# Fitting a nanobody to the strands and loops of an OB-fold protein

An exposed protein surface poses a double chemical problem: its nonpolar side chains need cover, while any polar group cut off from water needs a new hydrogen-bond partner. The site studied here, on a Zn-ribbon domain-containing OB-fold protein from Chloroflexota, spreads both kinds of group across strands and adjoining loops. Nothing has been tested at the bench, so all structures and changes in binding are computed predictions.

Target sequence: MADEYPYLLPQPDALTQGYWDALKEHRLVLQRCRSCQTFQHPPDRTCRFCPDEDMTWEEVSGKGTLYTYVIVTQGILGPWRGHDPYNVIQVLPNEVDPASVSVHNNATYNVVYGNAVEVDNDDLEVGMAMEAVFDDVTDDVTILRWKPVS

Starting nanobody (VHH): QVQLQESGGGLVQAGGSLRLSCTVSGRTPGYNLDGWFRQAAGKGREFVAAMLVGFGLTYHTDSVKGRFTISKDSAKNTMYLQMNSLKPEDTAVYYCAHLNGAIIDLGDLSKYNWGQGTQVTVSS

The predicted pose of the binder on its target:
Amino acid sequence: MADEYPYLLPQPDALTQGYWDALKEHRLVLQRCRSCQTFQHPPDRTCRFCPDEDMTWEEVSGKGTLYTYVIVTQGILGPWRGHDPYNVIQVLPNEVDPASVSVHNNATYNVVYGNAVEVDNDDLEVGMAMEAVFDDVTDDVTILRWKPVS
Amino acid sequence: QVQLQESGGGLVQAGGSLRLSCTVSGRTPGYNLDGWFRQAAGKGREFVAAMLVGFGLTYHTDSVKGRFTISKDSAKNTMYLQMNSLKPEDTAVYYCAHLNGAIIDLGDLSKYNWGQGTQVTVSS
């Protein structure tokens, strides 16, 4: 199962395709419900906040705040493994109401995942201002990263 | 203070299955690791599987991938380790573990809260 690392290449499907298509154009989009106007991420067929099914894609600024992070050192692989530590972060986009953030099934909704770049792991601090970095990792795939606003 | 209680250990024949349970109380809301470690007789405590709460991510050590599955029932505040295709080398005391914080070092065991352990014995 590919549930251990966020660095695997994405597997877009019909539900998420709008998000990945926008990333290739270096745009960040989130779903937004036409009825209640709440932003939603990750995408779903229906709104999580009202009974409506009319979800649209809306471009957002690509700016937000560091909501949380973890740094995984892979200590069980020990000094004999040679792997560098890596981060996994969650960013709250500026357009998203903090009250809409929720935890379901061990995951946090209405935050956007990525990796922090152009910053040392030791310098990450919850609440710091972040901006999107569009990392064209292949001709067909762009991955969202985040860097501190300088 | 976080308190952890394991159950579900026992004696099983090679190729068999067991499901371990860990009830966690006193958990601080937020970002943490819940996981399983094991200690065979005369050896150090080693990582088996973990879940990064809040990120929806799980990890398994290589020797158990495809055989062991970590899961959680949030309504019962219970974490599980489903162990299939058990081998004699899986014989150990299994400990559930909790770590609160943003830095996950699976080799620095001094920062974890531990359960009391449950024995798993796999006979040939």

Numbering is sequential along each chain and follows no antibody scheme. At the start, the binder's CDR2 lies against the target strands around V70 and Q90 and hydrogen-bonds to target N106 and T108. CDR3 pairs its backbone with target I71 and T73, and framework residue F47 rests against target I76. Each variant is compared with the parent sequence, the best design up to that point.

## 1. G107L

With G107L in CDR3, predicted affinity falls. The glycine only grazes target I76, and the leucine variant cannot be placed reliably on the target. Added bulk or lost backbone freedom may disturb the loop, but the contacts do not settle the cause. G107 stays.

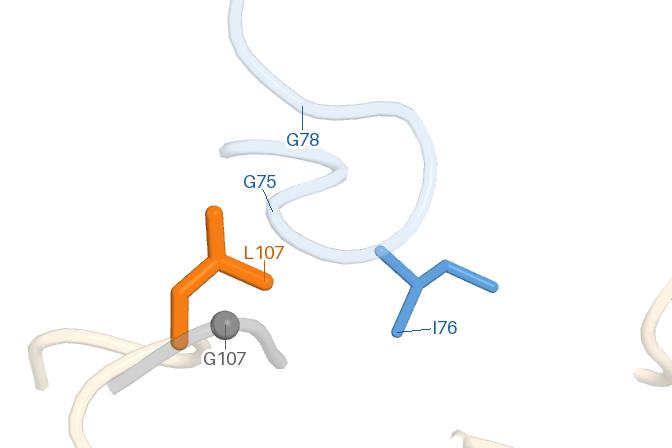
G107L overlaid on the parent's pose, with the old residue gray, the new side chain orange and target G75, I76 and G78 blue. Throughout, dashed lines are the polar contacts of just the one model drawn; the text goes by what most predictions agree on, which may be fewer bonds.

## 2. V53S+F55N

The CDR2 pair V53S+F55N makes predicted affinity fall sharply. In the parent sequence, V53 touches target N106, while F55 nestles among target T68, Y69, V70, V88, I89, Q90 and Y113. The variant has no dependable bound arrangement. Trading so well surrounded a ring for a small amide is the likelier cause, though the pair does not separate the edits. Neither is kept.

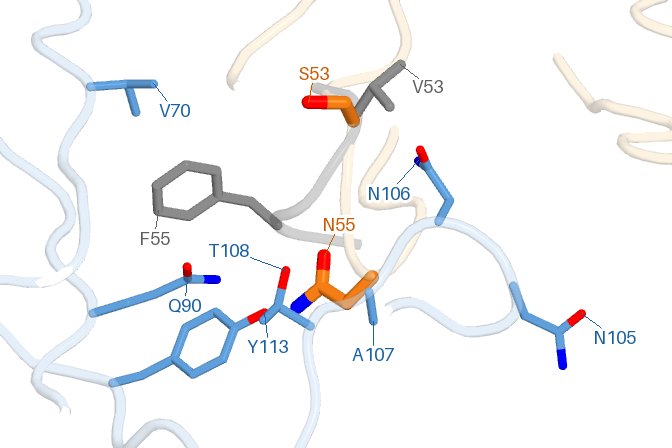
V53S+F55N overlaid on the parent's pose, near target V70, Q90, N106 and Y113.

## 3. F55Q

Predicted affinity falls steeply with F55Q alone. Glutamine has reach, but it is flexible and polar, and probably cannot replace the flat nonpolar face that this CDR2 ring presents to target V70, V88 and Y113. Its own contacts remain uncertain, and F55 stays.

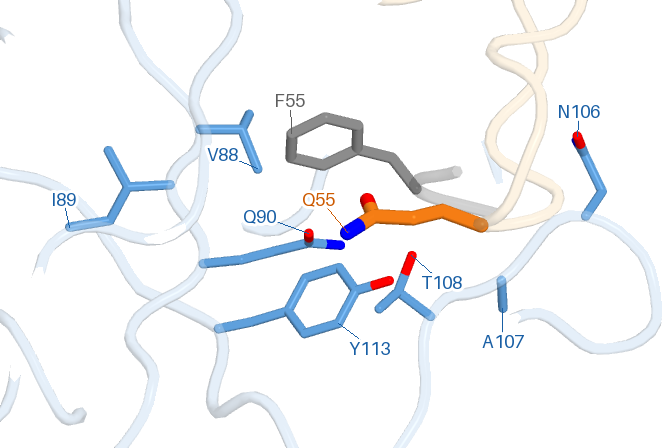
F55Q overlaid on the parent's pose, among target V88, I89, Q90 and Y113.

## 4. F55S

F55S brings a large fall in predicted affinity. No convincing complex emerges, and serine would presumably leave most of the ring's space against the target strands empty. Long and short polar replacements both fare badly, suggesting that this spot needs nonpolar bulk. The parent sequence stands.

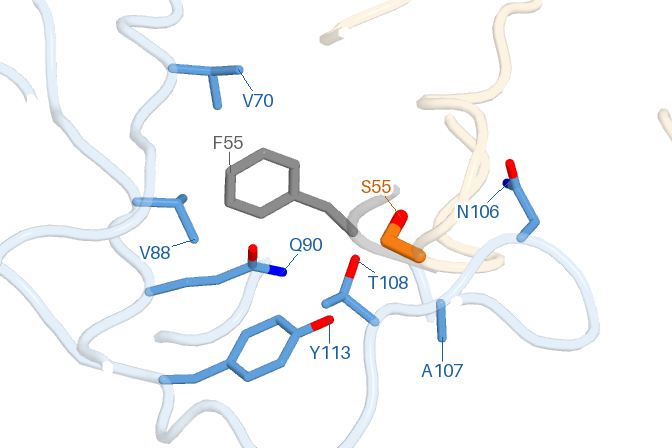
F55S overlaid on the parent's pose, with target V70, V88, Q90 and Y113.

## 5. V53T+G107H

Combining edits in CDR2 and CDR3, V53T+G107H leaves predicted affinity about the same. Threonine only brushes target N106, where valine sat closely, and histidine lightly meets target T73 and I76.

The binder also shifts. Its Y31, L52 and I103 gain contacts with target Q90, V70 and Y69, respectively. Meanwhile, its M51 leaves target N106, and its A102 loses both contact with target Y69 and a backbone hydrogen bond to target I71. Gains and losses appear to cancel, and neither edit is adopted.

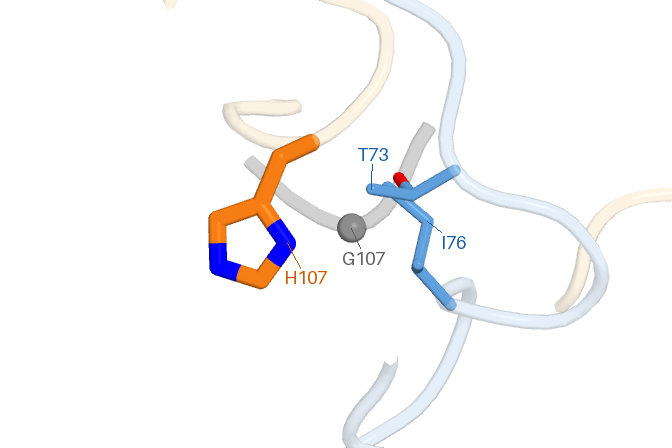
G107H beside target T73 and I76, with the old binder overlaid on the new pose.

## 6. D105Y

Predicted affinity falls when CDR3 takes D105Y. The aspartate makes only glancing contact with target T73, and the tyrosine variant has no reliable placement. The edit removes a charge and adds a ring, but so faint a contact does not explain the loss. D105 is retained.

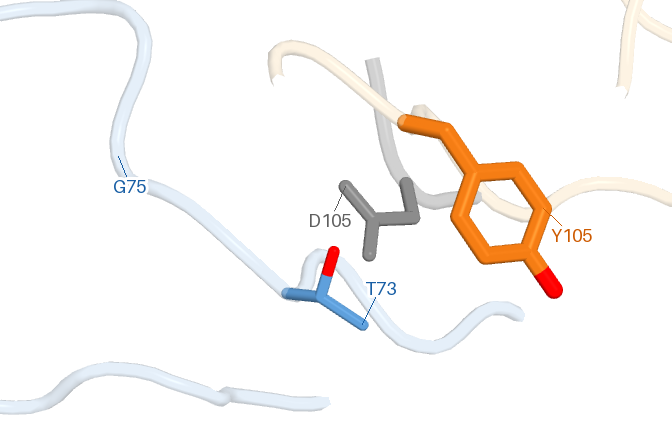
D105Y beside target T73 and G75.

## 7. I104W

I104W, also in CDR3, causes predicted affinity to fall. The isoleucine's backbone hydrogen-bonds to target I71 and T73, while the variant's contacts cannot be assigned with confidence. Branched isoleucine favors an extended backbone, so a bulky indole may unsettle that pairing. The edit is dropped.

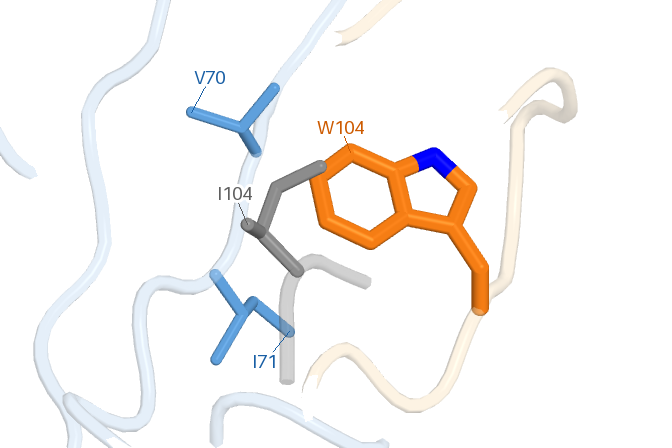
I104W overlaid on the parent's pose, next to target V70 and I71.

## 8. Y31V

With Y31V in CDR1, predicted affinity rises. Tyrosine lies against target Y67 and T68, whereas valine meets target V70. Binder L52 also gains contact with V70, and binder I104 with target V72. The smaller side chain may let the loops settle more closely over these nonpolar strand residues. This variant becomes the parent sequence.

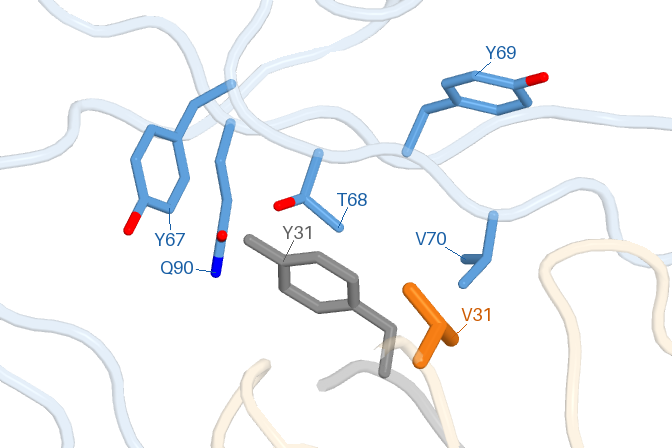
Y31V with target Y67, T68, Y69, V70 and Q90.

## 9. M51L+Y59F

Predicted affinity rises with the CDR2 pair M51L+Y59F. Leucine preserves methionine's contact with target N106. Binder Y59, which hydrogen-bonds to target Y86 in the starting design, lies against target L77 in the current parent; phenylalanine meets target I76 instead. A ring without a hydroxyl may suit this nonpolar loop, and leucine has less flexibility to lose than methionine, but neither edit can be credited alone. Both are carried forward.

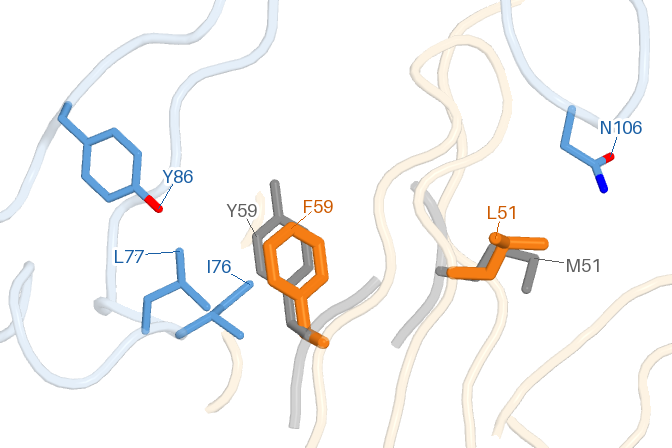
M51L+Y59F with target I76, L77, Y86 and N106.

## 10. L52K

L52K in CDR2 produces a steep fall in predicted affinity. Leucine covers target V70, and with lysine there is no trustworthy bound structure. Pressing a charged amine against valine would cost hydration without supplying a partner, which plausibly accounts for the result. L52 stays.

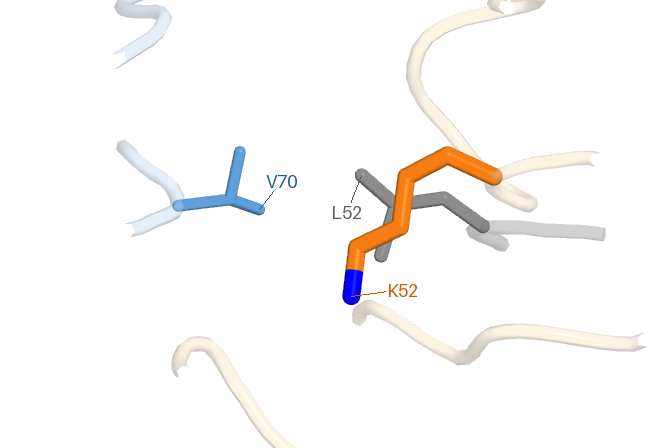
L52K beside target V70.

## 11. L106F

When CDR3 takes L106F, predicted affinity rises. Both side chains lean on target I76, so no new partner accounts for the gain. The broader ring may simply cover the isoleucine more fully. F106 joins the parent sequence.

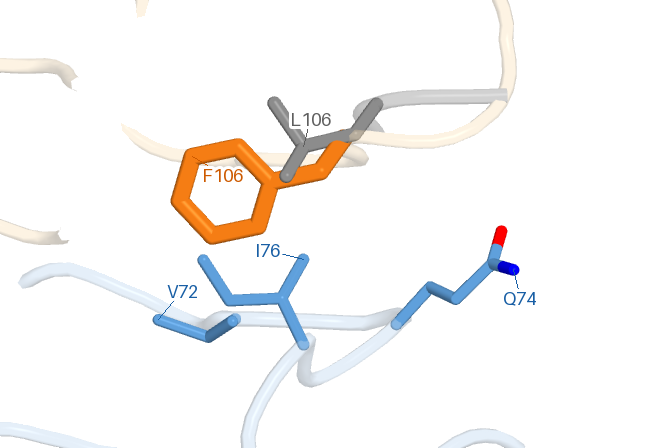
L106F with target V72, Q74 and I76.

## 12. F106R

At the same position, F106R makes predicted affinity fall sharply. Arginine still reaches target I76, but it brings a positive charge close to target R81. Repulsion and the loss of an aromatic face probably both contribute, so a contact can persist while its chemistry worsens. F106 is kept.

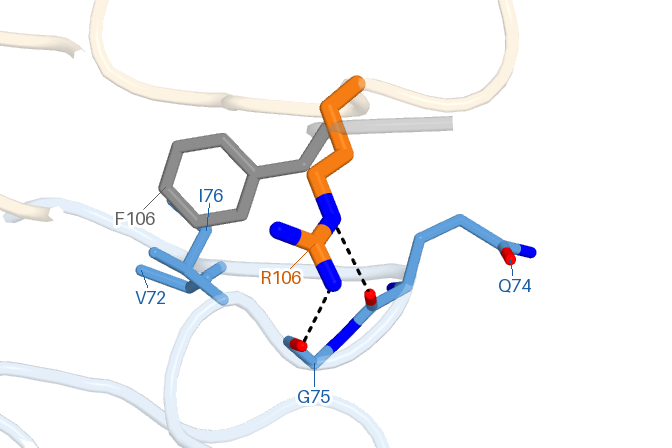
F106R with target V72, Q74, G75 and I76.

## 13. F55M+I104K

A large fall in predicted affinity follows F55M+I104K. The variant, which cannot be positioned with confidence, gives up both the CDR2 ring on the target strands and the CDR3 isoleucine against target V72. Methionine is nonpolar but lacks the ring's shape, and lysine adds charge beside the paired backbones. Either or both could be responsible, and both are discarded.

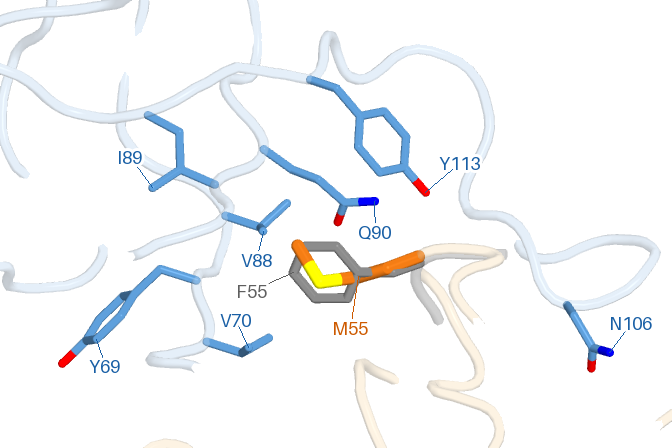
F55M among target Y69, V70, V88, Q90 and Y113.

## 14. L57F

Predicted affinity holds about level with L57F in CDR2. Leucine touches target V88; phenylalanine keeps that contact and extends to target Y5 and Y113. The wider footprint brings no clear benefit, for reasons the contacts do not reveal. L57 remains.

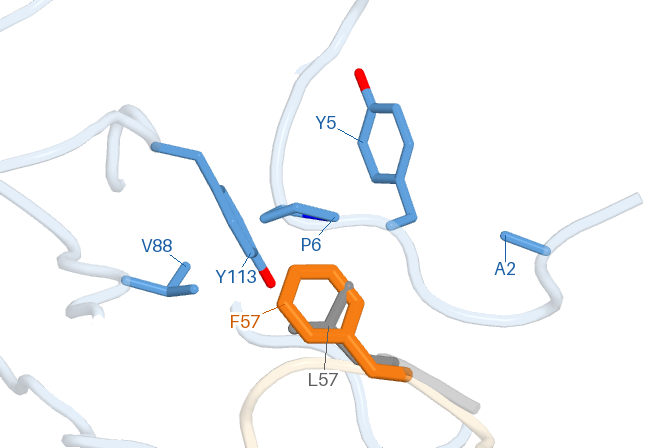
L57F with target A2, Y5, P6, V88 and Y113.

## 15. G56D

G56D in CDR2 leaves predicted affinity essentially unchanged. The backbone hydrogen bond to target N106 survives, aspartate meets target A107, and the backbone of binder G54 gains a hydrogen bond to target Y113. The cost of partly dehydrating a carboxylate may offset these additions. The parent sequence keeps glycine.

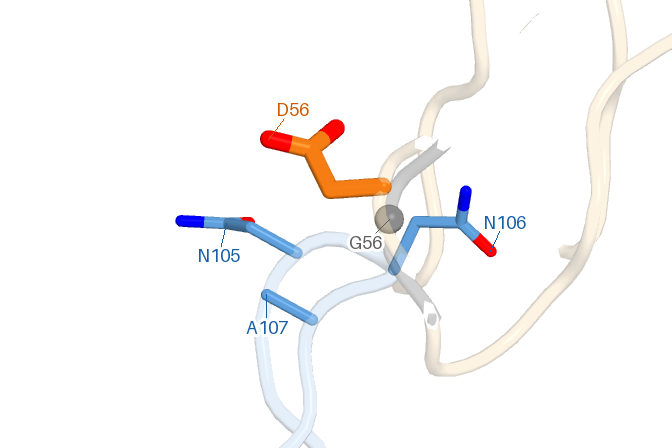
G56D beside target N105, N106 and A107.

## 16. I103W

With I103W in CDR3, predicted affinity stays much the same. Tryptophan retains isoleucine's contacts with target I71 and T73 and also reaches target N121 and D122. These polar neighbors may offer little reward for a larger nonpolar surface. The edit is not adopted.

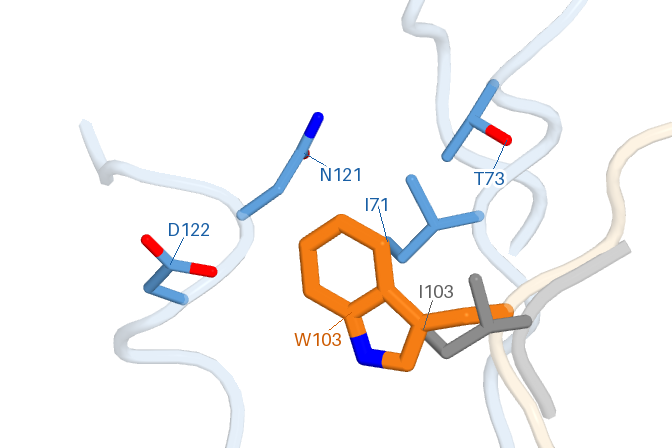
I103W with target I71, T73, N121 and D122.

## The resulting design

The best design is variant 11, which carries Y31V+M51L+Y59F+L106F. Its predicted affinity is far above that of the starting nanobody, although confidence in the modelled interface is only moderate.

Final sequence: QVQLQESGGGLVQAGGSLRLSCTVSGRTPGVNLDGWFRQAAGKGREFVAALLVGFGLTFHTDSVKGRFTISKDSAKNTMYLQMNSLKPEDTAVYYCAHLNGAIIDFGDLSKYNWGQGTQVTVSS

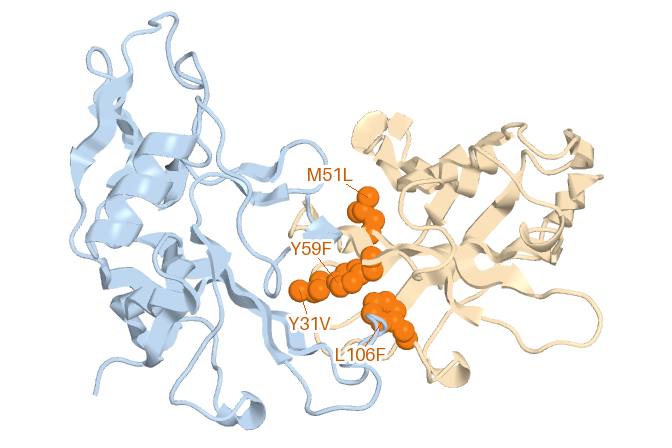
The whole final complex, with the target pale blue, the binder pale orange and side chains that differ from the start as orange spheres.

## What this target wants from a binder

The predictions favor well-fitted nonpolar side chains around a set of backbone hydrogen bonds. In CDR2, F55 supplies an aromatic anchor among target V70, V88, Q90 and Y113, while the backbone of binder residues 54 to 56 engages target N106 and T108. In CDR3, A102 and I104 pair with target I71 and T73, and the isoleucine side chain covers target V72.

Around this core, the favored binder sets compact V31 and aliphatic L52 against target V70, and aromatic F106 alongside F47 against target I76. Binder L51 and F59 are supported only as a pair.

The predictions argue against polar replacements for binder F55, positive charge at 52 or 106, tryptophan at 104, tyrosine at 105 and leucine at 107. The larger residues tried at 56, 57 and 103 are tolerated, but their extra contacts leave predicted affinity about where it was.